# Side-chain replacements in a nanobody against a bacterial protein

The target was a bacterial bifunctional deaminase-reductase C-terminal domain-containing protein.

Target sequence: MAMSLDGFVSGPGGGDGGLHDWYFAPSDSDTQIMDELFQNIGAMIIGRNVLGDAADGFETPYKVPHFVLTHTARPAVTNAGVPFTFVTGGVEELVQQAQAAAGEKIVCVAGGASTAQQLLAAGLIDELHLHVVSMLLGDGLRLFDQGAPTKLERISVIESPQVTHLRFQVQK

Starting nanobody, numbered sequentially rather than by an antibody scheme: QLQLVESGGGLVQAGGSLRLSCTASGSTNYMGWFRQGPGKEREFVAVIRRNTGNEYYVDSVKGRFTISRDNAKNTLYLQMNSLKSEDTAVYYCAAFFLSGIIMFYWGKGTRVTVSS

Backbone model:
């Protein structure tokens, strides 16, 4: 997940704030990190706010099953060959279904911040993969807000001109 | 759902110019253009970020194509100059939602044919 150095995943007024500009002009190390991630992902988890008004799903470069945390039961849909499953039974059911679809690959929690926070609070996050963009936003939506203190074990740090890629294991 | 409507495609001679327009039903922070040539995969052309105006282009169009945006009208433009036959494609307007993933909204496309 991309964020500012001061911990925001969206800027003032709900905009991106420039946190994803590096997607369109990546360094070699940025490209390598993203390619490795794409290769290793077997399923995606997203919150209802990420889906927004897209009732029929959305087109995405992540060509794996998507699981949507929602309060409202809906039939599964397919968009550009990607299945979207709407899960109403809470975060444990959500993760269980996503893990079954991913098999030996990883389940990626792509966002939003609320969904990531709920999963972290439930002890369902194993690793944090953070793309810290070299900027301060000063305000916006925090990725980590009002959570319990949580220890992290560093797995890796990979730098690029625009981004510091951090990988941590969450200690439970 | 965000709706995107392209216009301005047509037939043009090599070396000529054409301007594409895309009207959006809502506001986004990133909008751009992709194209799909005959028998080819859809490829990135250009993107612009609304609040800074930062522009990014695929190498094959740098110096020839200019992306721009009228925020008051929610309209995206692609000015295409010095057109080549290899620029013949269906051009798609795209909007991006970026929240840890890349999510695309597409228009129906507008055809550009460059004759030699």
């Amino acid at each position: 997940m991309a964020m500012s150095l001061d911990g925001f995943v969206s800027g003032p007024g709900g905009g991106d704030g420039g946190l994803h500009d590096w997607y369109f002009a990546p360094s070699d190390s940025d490209t390598q990190i993203m390619d490795e991630l794409f290769q290793n992902i077997g399923a995606m988890i997203i919150g209802r706010n990420v889906l927004g008004d897209a009732a029929d799903g959305f087109e995405t470069p992540y060509k794996v099953p998507h699981f949507v945390l929602t309060h409202t039961a809906r039939p599964a849909v397919t968009n550009a060959g990607v299945p979207f499953t709407f899960v109403t039974g809470g975060v444990e059911e959500l993760v269980q279904q996503a893990q079954a679809a991913a098999g030996e690959k990883i389940v990626c929690v792509a966002g939003g911040a609320s969904t990531a926070q709920q999963l972290l609070a439930a002890g369902l996050i194993d690793e944090l993969h953070l793309h810290v963009v070299s900027m301060l936003l000063g305000d916006g939506l925090r990725l980590f807000d009002q959570g319990a203190p949580t220890k992290l074990e560093r797995i890796s740090v990979i730098e690029s001109p625009q981004v510091t890629h951090l990988r941590f294991q969450v200690q439970k | 759902q965000l709706q995107l409507v392209e216009s301005g495609g047509g037939l043009v001679q090599a070396g000529g110019s054409l301007r594409l327009s895309c009207t959006a039903s809502g506001s986004t922070n990133y909008m751009g253009w992709f194209r799909q040539g005959p028998g080819k995969e859809r490829e990135f052309v250009a993107v612009i970020r609304r609040n800074t105006g930062n522009e990014y282009y695929v190498d094959s169009v740098k110096g020839r194509f200019t992306i721009s945006r009228d925020n008051a009208k929610n309209t995206l433009y692609l000015q295409m100059n010095s057109l080549k036959s290899e620029d013949t494609a269906v051009y798609y307007c795209a909007a991006f939602f970026l929240s840890g993933i890349i999510m695309f909204y597409w228009g129906k496309g507008t055809r550009v044919t460059v004759s030699s």

Every structure and outcome here reflects a computed prediction of the interface, not a laboratory measurement.

## Trial 1: Asn29Arg + Ile102Glu

Binder Asn29 rested against target Asp16, while binder Ile102 touched target Tyr23 and Pro61 and hydrogen-bonded through its backbone to Thr60. With Asn29Arg + Ile102Glu in place, predicted binding fell, and the starting design was retained. No reliable bound structure emerged. A charge beside those rings may have been costly, but neither replacement was tested alone.

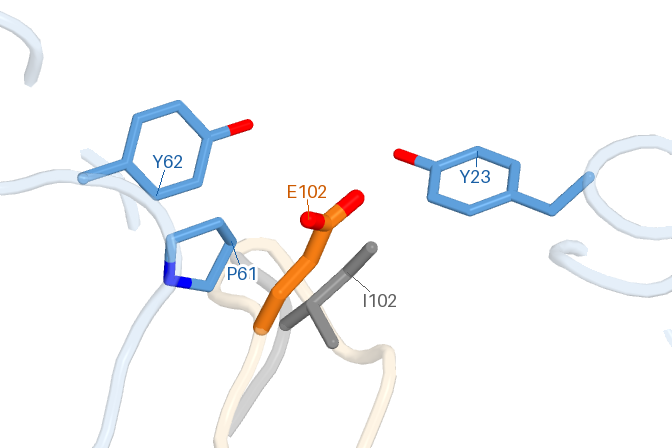
Ile102Glu, with the old side chain gray, the new one orange, and target Tyr23, Pro61 and Tyr62 blue. Each close-up shows one of several predicted models, with close polar atoms joined by dashes; a bond that most other predictions lack is treated as absent in the text.

## Trial 2: Leu98Phe

Binder Leu98 lay against target His20, Tyr23 and Phe24. Its replacement by phenylalanine improved predicted binding and was carried forward. The partners stayed the same, suggesting that a broad aromatic ring fitted this ring-rich helical surface better than leucine did.

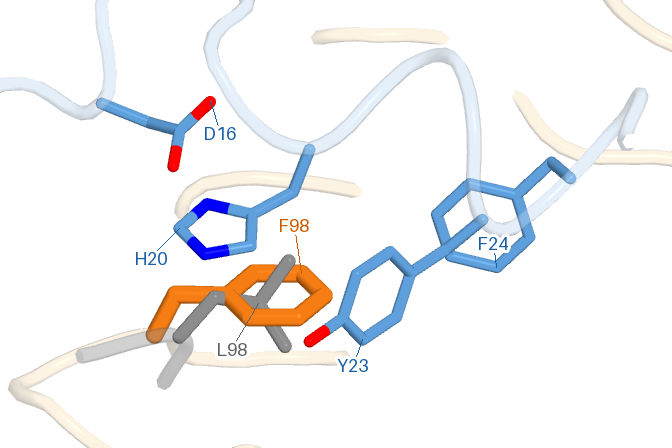
Leu98Phe beside target Asp16, His20, Tyr23 and Phe24.

## Trial 3: Val47Leu

Binder Val47 touched target Phe24. Under Val47Leu, computed affinity went down, so valine stayed. The nanobody could not be placed with confidence. Because several binder side chains converged on target Phe24, there may have been little room for a longer one.

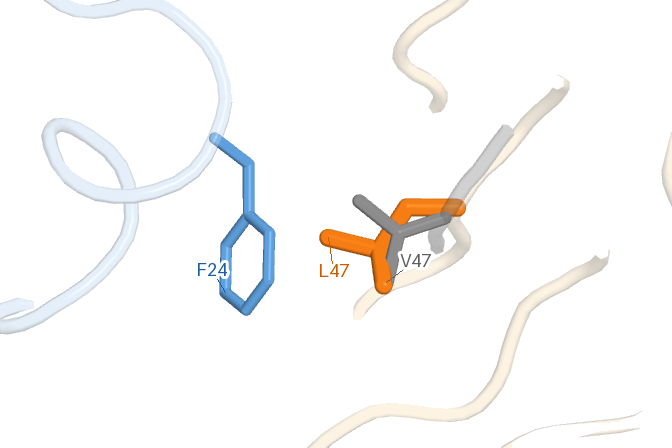
Val47Leu beside target Phe24.

## Trial 4: Asn29Trp

Binder Asn29 contacted target Asp16. Predicted binding after Asn29Trp was on par with that of the best design so far, and the replacement was not kept. Tryptophan leaned on target Gly15 instead, apparently exchanging one loop contact for another of similar value.

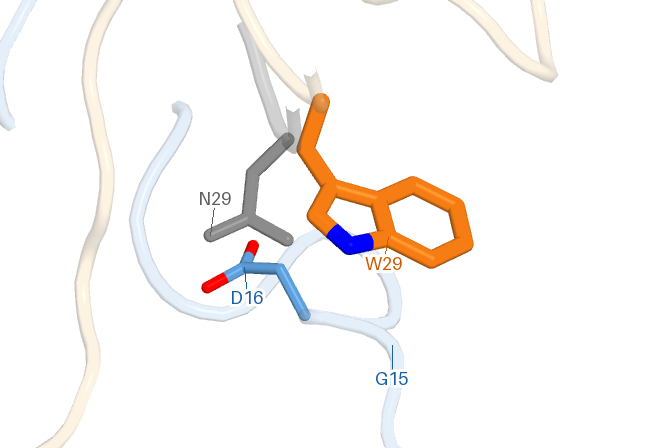
Asn29Trp near target Gly15 and Asp16.

## Trial 5: Asn29Asp + Ile101Phe

Binder Asn29 still adjoined target Asp16, and binder Ile101 touched target Phe58, Tyr62 and Ala110. In terms of predicted binding, Asn29Asp + Ile101Phe was an improvement, and both replacements were kept.

The aspartate met target Gly15 and Asp16 and hydrogen-bonded to the latter's backbone. The phenylalanine reached target Ile46, Val50, Thr60, His66 and Phe84. Filling this largely hydrophobic pocket plausibly helped, although neither replacement could be credited separately.

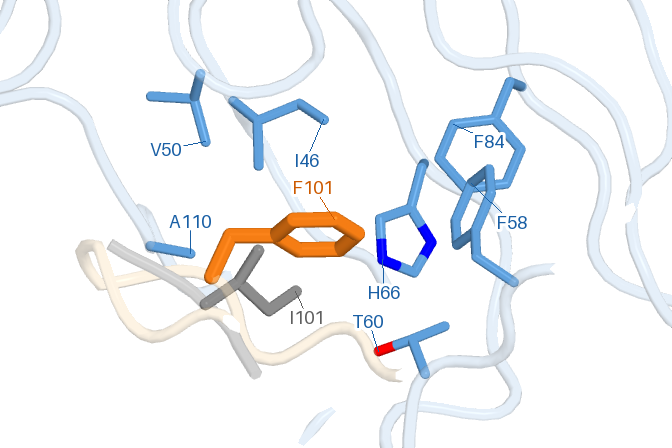
Ile101Phe among target Ile46, Val50, Phe58, Thr60, His66, Phe84 and Ala110.

## Trial 6: Phe101Tyr + Ile102Leu

Binder Phe101 occupied that pocket, while Ile102 touched target Tyr23, Pro61 and Tyr62. Phe101Tyr + Ile102Leu was predicted to bind about as well as the best design so far, which remained unchanged. Tyrosine hydrogen-bonded to target Thr60 and His66, whereas leucine lost the Tyr62 contact and the backbone bond to Thr60. Gains and losses may have cancelled.

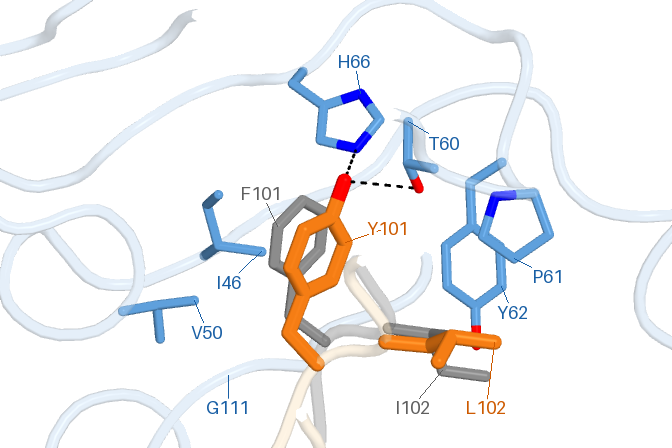
Phe101Tyr + Ile102Leu with target Ile46, Val50, Thr60, Pro61, Tyr62 and His66.

## Trial 7: Asp29Arg + Ser99Val

Binder Asp29 engaged target Gly15 and Asp16, and binder Ser99 grazed target Val50. With Asp29Arg + Ser99Val in place, predicted binding fell sharply, and the pair was discarded.

Arginine hydrogen-bonded to the backbone of target Gly14, and valine contacted target Val50, Ala110 and Gly111. Binder Phe101 meanwhile lost target Val50 and Thr60 but gained Tyr62. Valine may have displaced the ring, although arginine, also present in trial 1, could have been responsible for the decline.

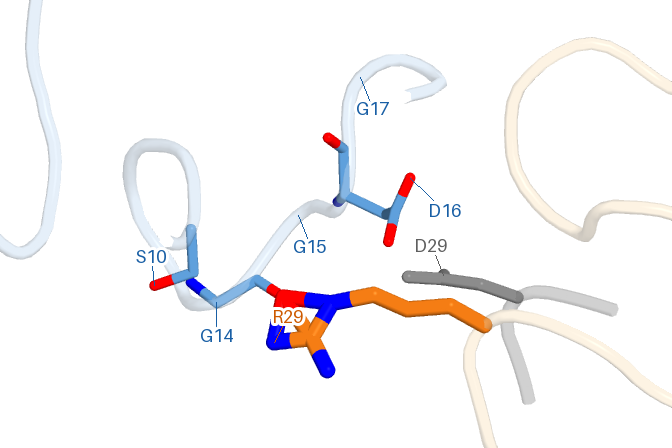
Asp29Arg near target Ser10, Gly14, Gly15, Asp16 and Gly17.

## Trial 8: Gly100Ser + Tyr105Trp

Binder Gly100 scarcely reached target Met1 and Ala110, while binder Tyr105 covered target Gly57 and Phe58. Predicted binding held after Gly100Ser + Tyr105Trp, and neither replacement was adopted. Serine made only glancing contacts, and tryptophan retained Phe58 but not Gly57. The added bulk apparently found little useful surface.

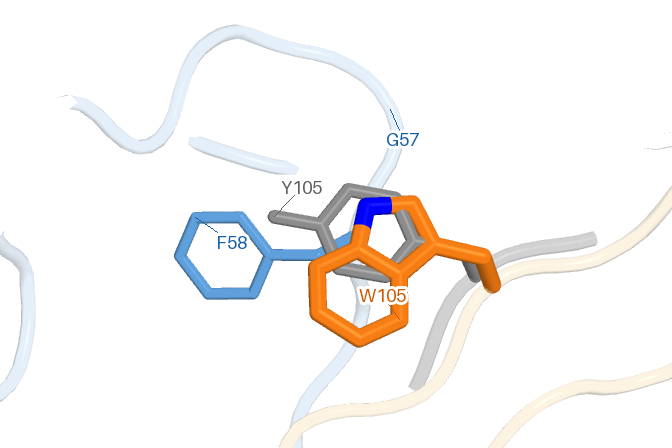
Tyr105Trp beside target Gly57 and Phe58.

## Trial 9: Arg49Asn + Met103Arg

Binder Arg49 formed a salt bridge with target Asp21, touched Gly18 and hydrogen-bonded to the Gly17 backbone. Binder Met103 rested on target Phe58. Under Arg49Asn + Met103Arg, computed affinity went up, and both were carried forward.

Asparagine hydrogen-bonded to target Asp21, and the new arginine kept the Phe58 contact. These contacts did not explain the gain, but the salt bridge appeared dispensable in this combination.

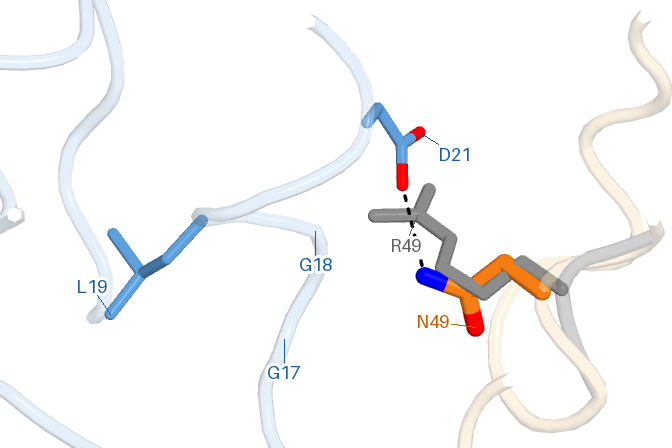
Arg49Asn near target Gly17, Gly18, Leu19 and Asp21.

## Trial 10: Tyr30Asp + Asn49Lys + Phe98Asp + Arg103Tyr

Binder Tyr30 hydrogen-bonded to target Asp16 and Asp21 and, like binder Phe98, lay against target His20 and Phe24. Binder Asn49 and Arg103 engaged target Asp21 and Phe58, respectively. Predicted binding after these four replacements was far worse than that of the best design so far, and all were dropped.

No dependable bound structure was obtained. Exchanging aromatic rings for carboxylates near the target's aspartates probably removed packing and added repulsion, although individual effects were unresolved.

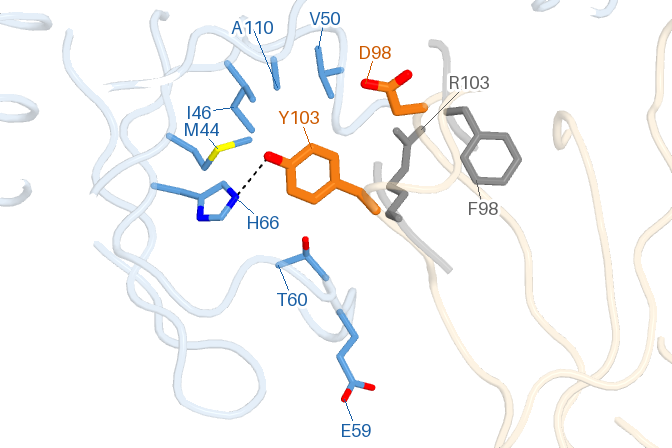
Arg103Tyr + Phe98Asp with target Met44, Ile46, Val50, Glu59, Thr60, His66 and Ala110.

## Trial 11: Phe101Ile + Ile102Phe

Binder Phe101 sat in its pocket, and Ile102 touched target Pro61 and Tyr62. In terms of predicted binding, Phe101Ile + Ile102Phe was neither a gain nor a loss, and it was not kept.

Isoleucine lost target Ile46, Thr60, His66 and Phe84 but gained Met44, Tyr62 and Ala110. The new phenylalanine met target Tyr23 and Pro61. A ring at one position may have compensated for its removal from the other.

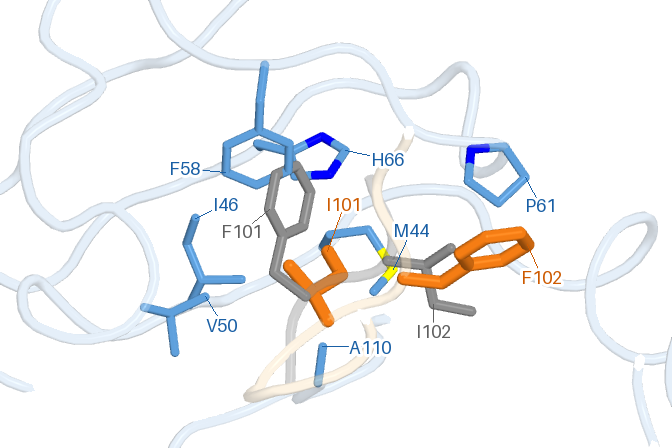
Phe101Ile + Ile102Phe among target Met44, Ile46, Val50, Phe58, Pro61, His66 and Ala110.

## Trial 12: Ile102Leu

Binder Ile102 touched target Pro61 and Tyr62, with a backbone hydrogen bond to Thr60. In predicted binding, Ile102Leu was probably indistinguishable from the best design so far, so isoleucine stayed. Leucine preserved the bond and contacted target Tyr23 and Pro61, suggesting that this site accepted differently shaped hydrophobic side chains.

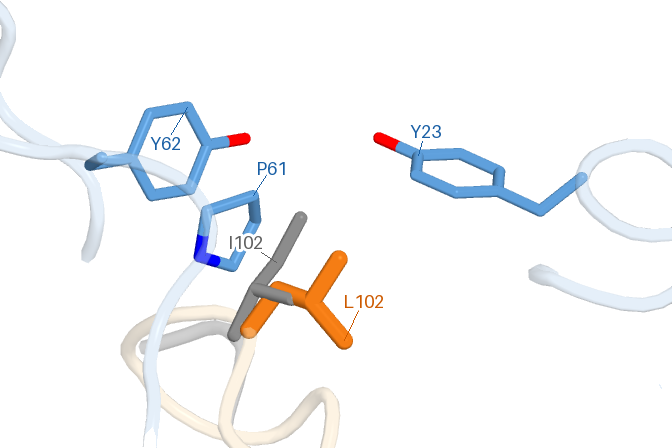
Ile102Leu beside target Tyr23, Pro61 and Tyr62.

## Trial 13: Val47Leu + Ile102Gln

Binder Val47 adjoined target Phe24, and binder Ile102 lay on target Pro61 and Tyr62. With Val47Leu + Ile102Gln in place, predicted binding fell, and both were rejected.

Leucine still touched target Phe24. Glutamine hydrogen-bonded to target Tyr23 and Tyr62 but lost the backbone bond to Thr60. Since Val47Leu alone had been unfavorable, the decline could not be assigned to glutamine.

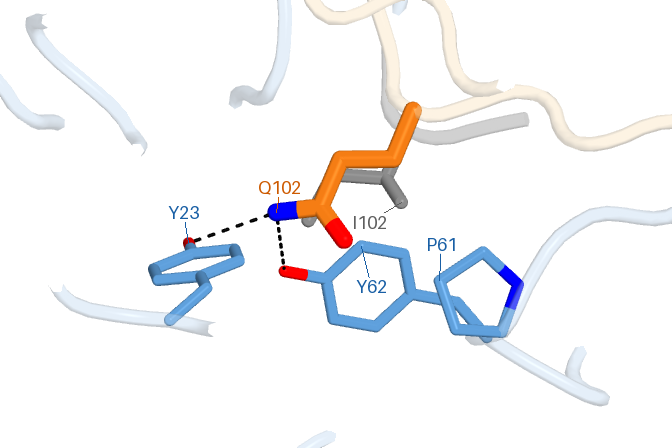
Ile102Gln beside target Tyr23, Pro61 and Tyr62.

## Trial 14: Phe96Lys + Ser99Gly + Ile102Leu + Tyr105Phe

In the binder, Phe96 touched target Phe24, Ser99 hydrogen-bonded to target Asp16, Ile102 met target Pro61 and Tyr62, and Tyr105 covered target Gly57 and Phe58. Together, the replacements worsened predicted binding, and none was kept.

Binder Lys96 and Phe105 made no lasting contact, Gly99 only brushed target His20, and Leu102 lacked the backbone bond to target Thr60. The unchanged binder Phe98 also lost target Tyr23 and Phe24, suggesting a wider loosening of the aromatic packing.

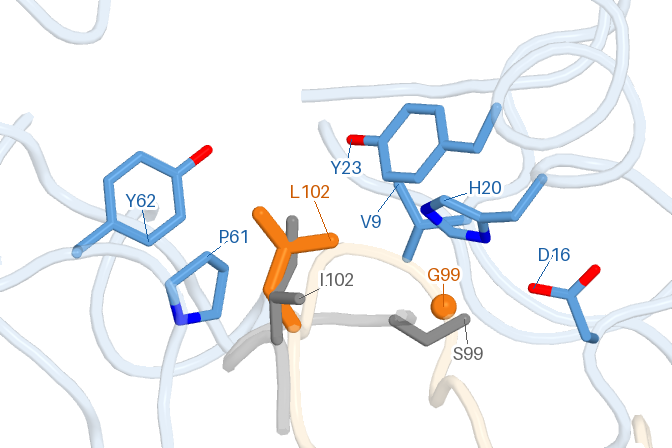
Ile102Leu + Ser99Gly with target Val9, Asp16, His20, Tyr23, Pro61 and Tyr62.

## Trial 15: Asn51Gly + Phe96Ile + Ser99Asn + Phe104Tyr

In the binder, Asn51 had no stable target partner, Phe96 touched target Phe24, and Ser99 hydrogen-bonded to target Asp16. Binder Phe104 lay on target Pro61 and paired backbones with Glu59. Under these replacements, computed affinity went up, and all four were kept.

Isoleucine retained the Phe24 contact, and tyrosine preserved those with Glu59 and Pro61. Neither glycine nor asparagine consistently touched the target. The contacts left the gain unexplained.

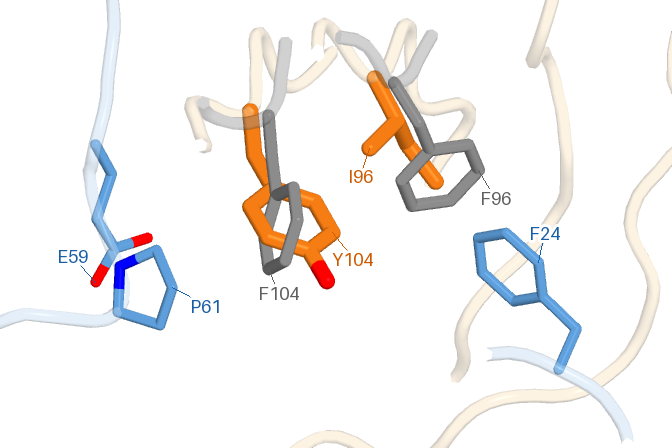
Phe104Tyr + Phe96Ile with target Phe24, Glu59 and Pro61.

## The resulting nanobody

The best design overall carried Asn29Asp + Arg49Asn + Asn51Gly + Phe96Ile + Leu98Phe + Ser99Asn + Ile101Phe + Met103Arg + Phe104Tyr. Its interface was modelled with confidence, and its predicted binding was far better than that of the starting design.

Final sequence: QLQLVESGGGLVQAGGSLRLSCTASGSTDYMGWFRQGPGKEREFVAVINRGTGNEYYVDSVKGRFTISRDNAKNTLYLQMNSLKSEDTAVYYCAAIFFNGFIRYYWGKGTRVTVSS

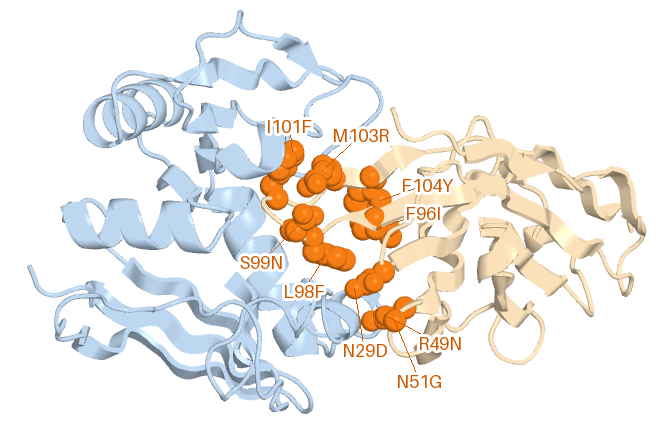
The final complex, with the target pale blue, the binder pale orange, and side chains differing from the start as orange spheres.

## What this target wants from a binder

The predictions favored aromatic side chains at binder positions 30 and 98 against target His20, Tyr23 and Phe24, with Leu98Phe the only gain traced to a single replacement. Hydrophobic binder residues 44, 47 and 96 also met target Phe24. Target Asp21 was well served by neutral hydrogen-bond donors: binder Tyr30, Asn49, Asn54 and Tyr56.

At the pocket around target Val50, the predictions favored a hydrophobic or aromatic residue at binder position 101, with a hydrophobic neighbor at 102 against target Pro61. The final model secured this loop through backbone hydrogen bonds from binder positions 100, 102 and 104 to target Gly111, Thr60 and Glu59, respectively.

The predictions disfavored leucine at binder position 47. Less certainly, because these appeared only in combinations, they argued against arginine at 29, valine at 99, lysine at 96, and acidic side chains at 30, 98 or 102.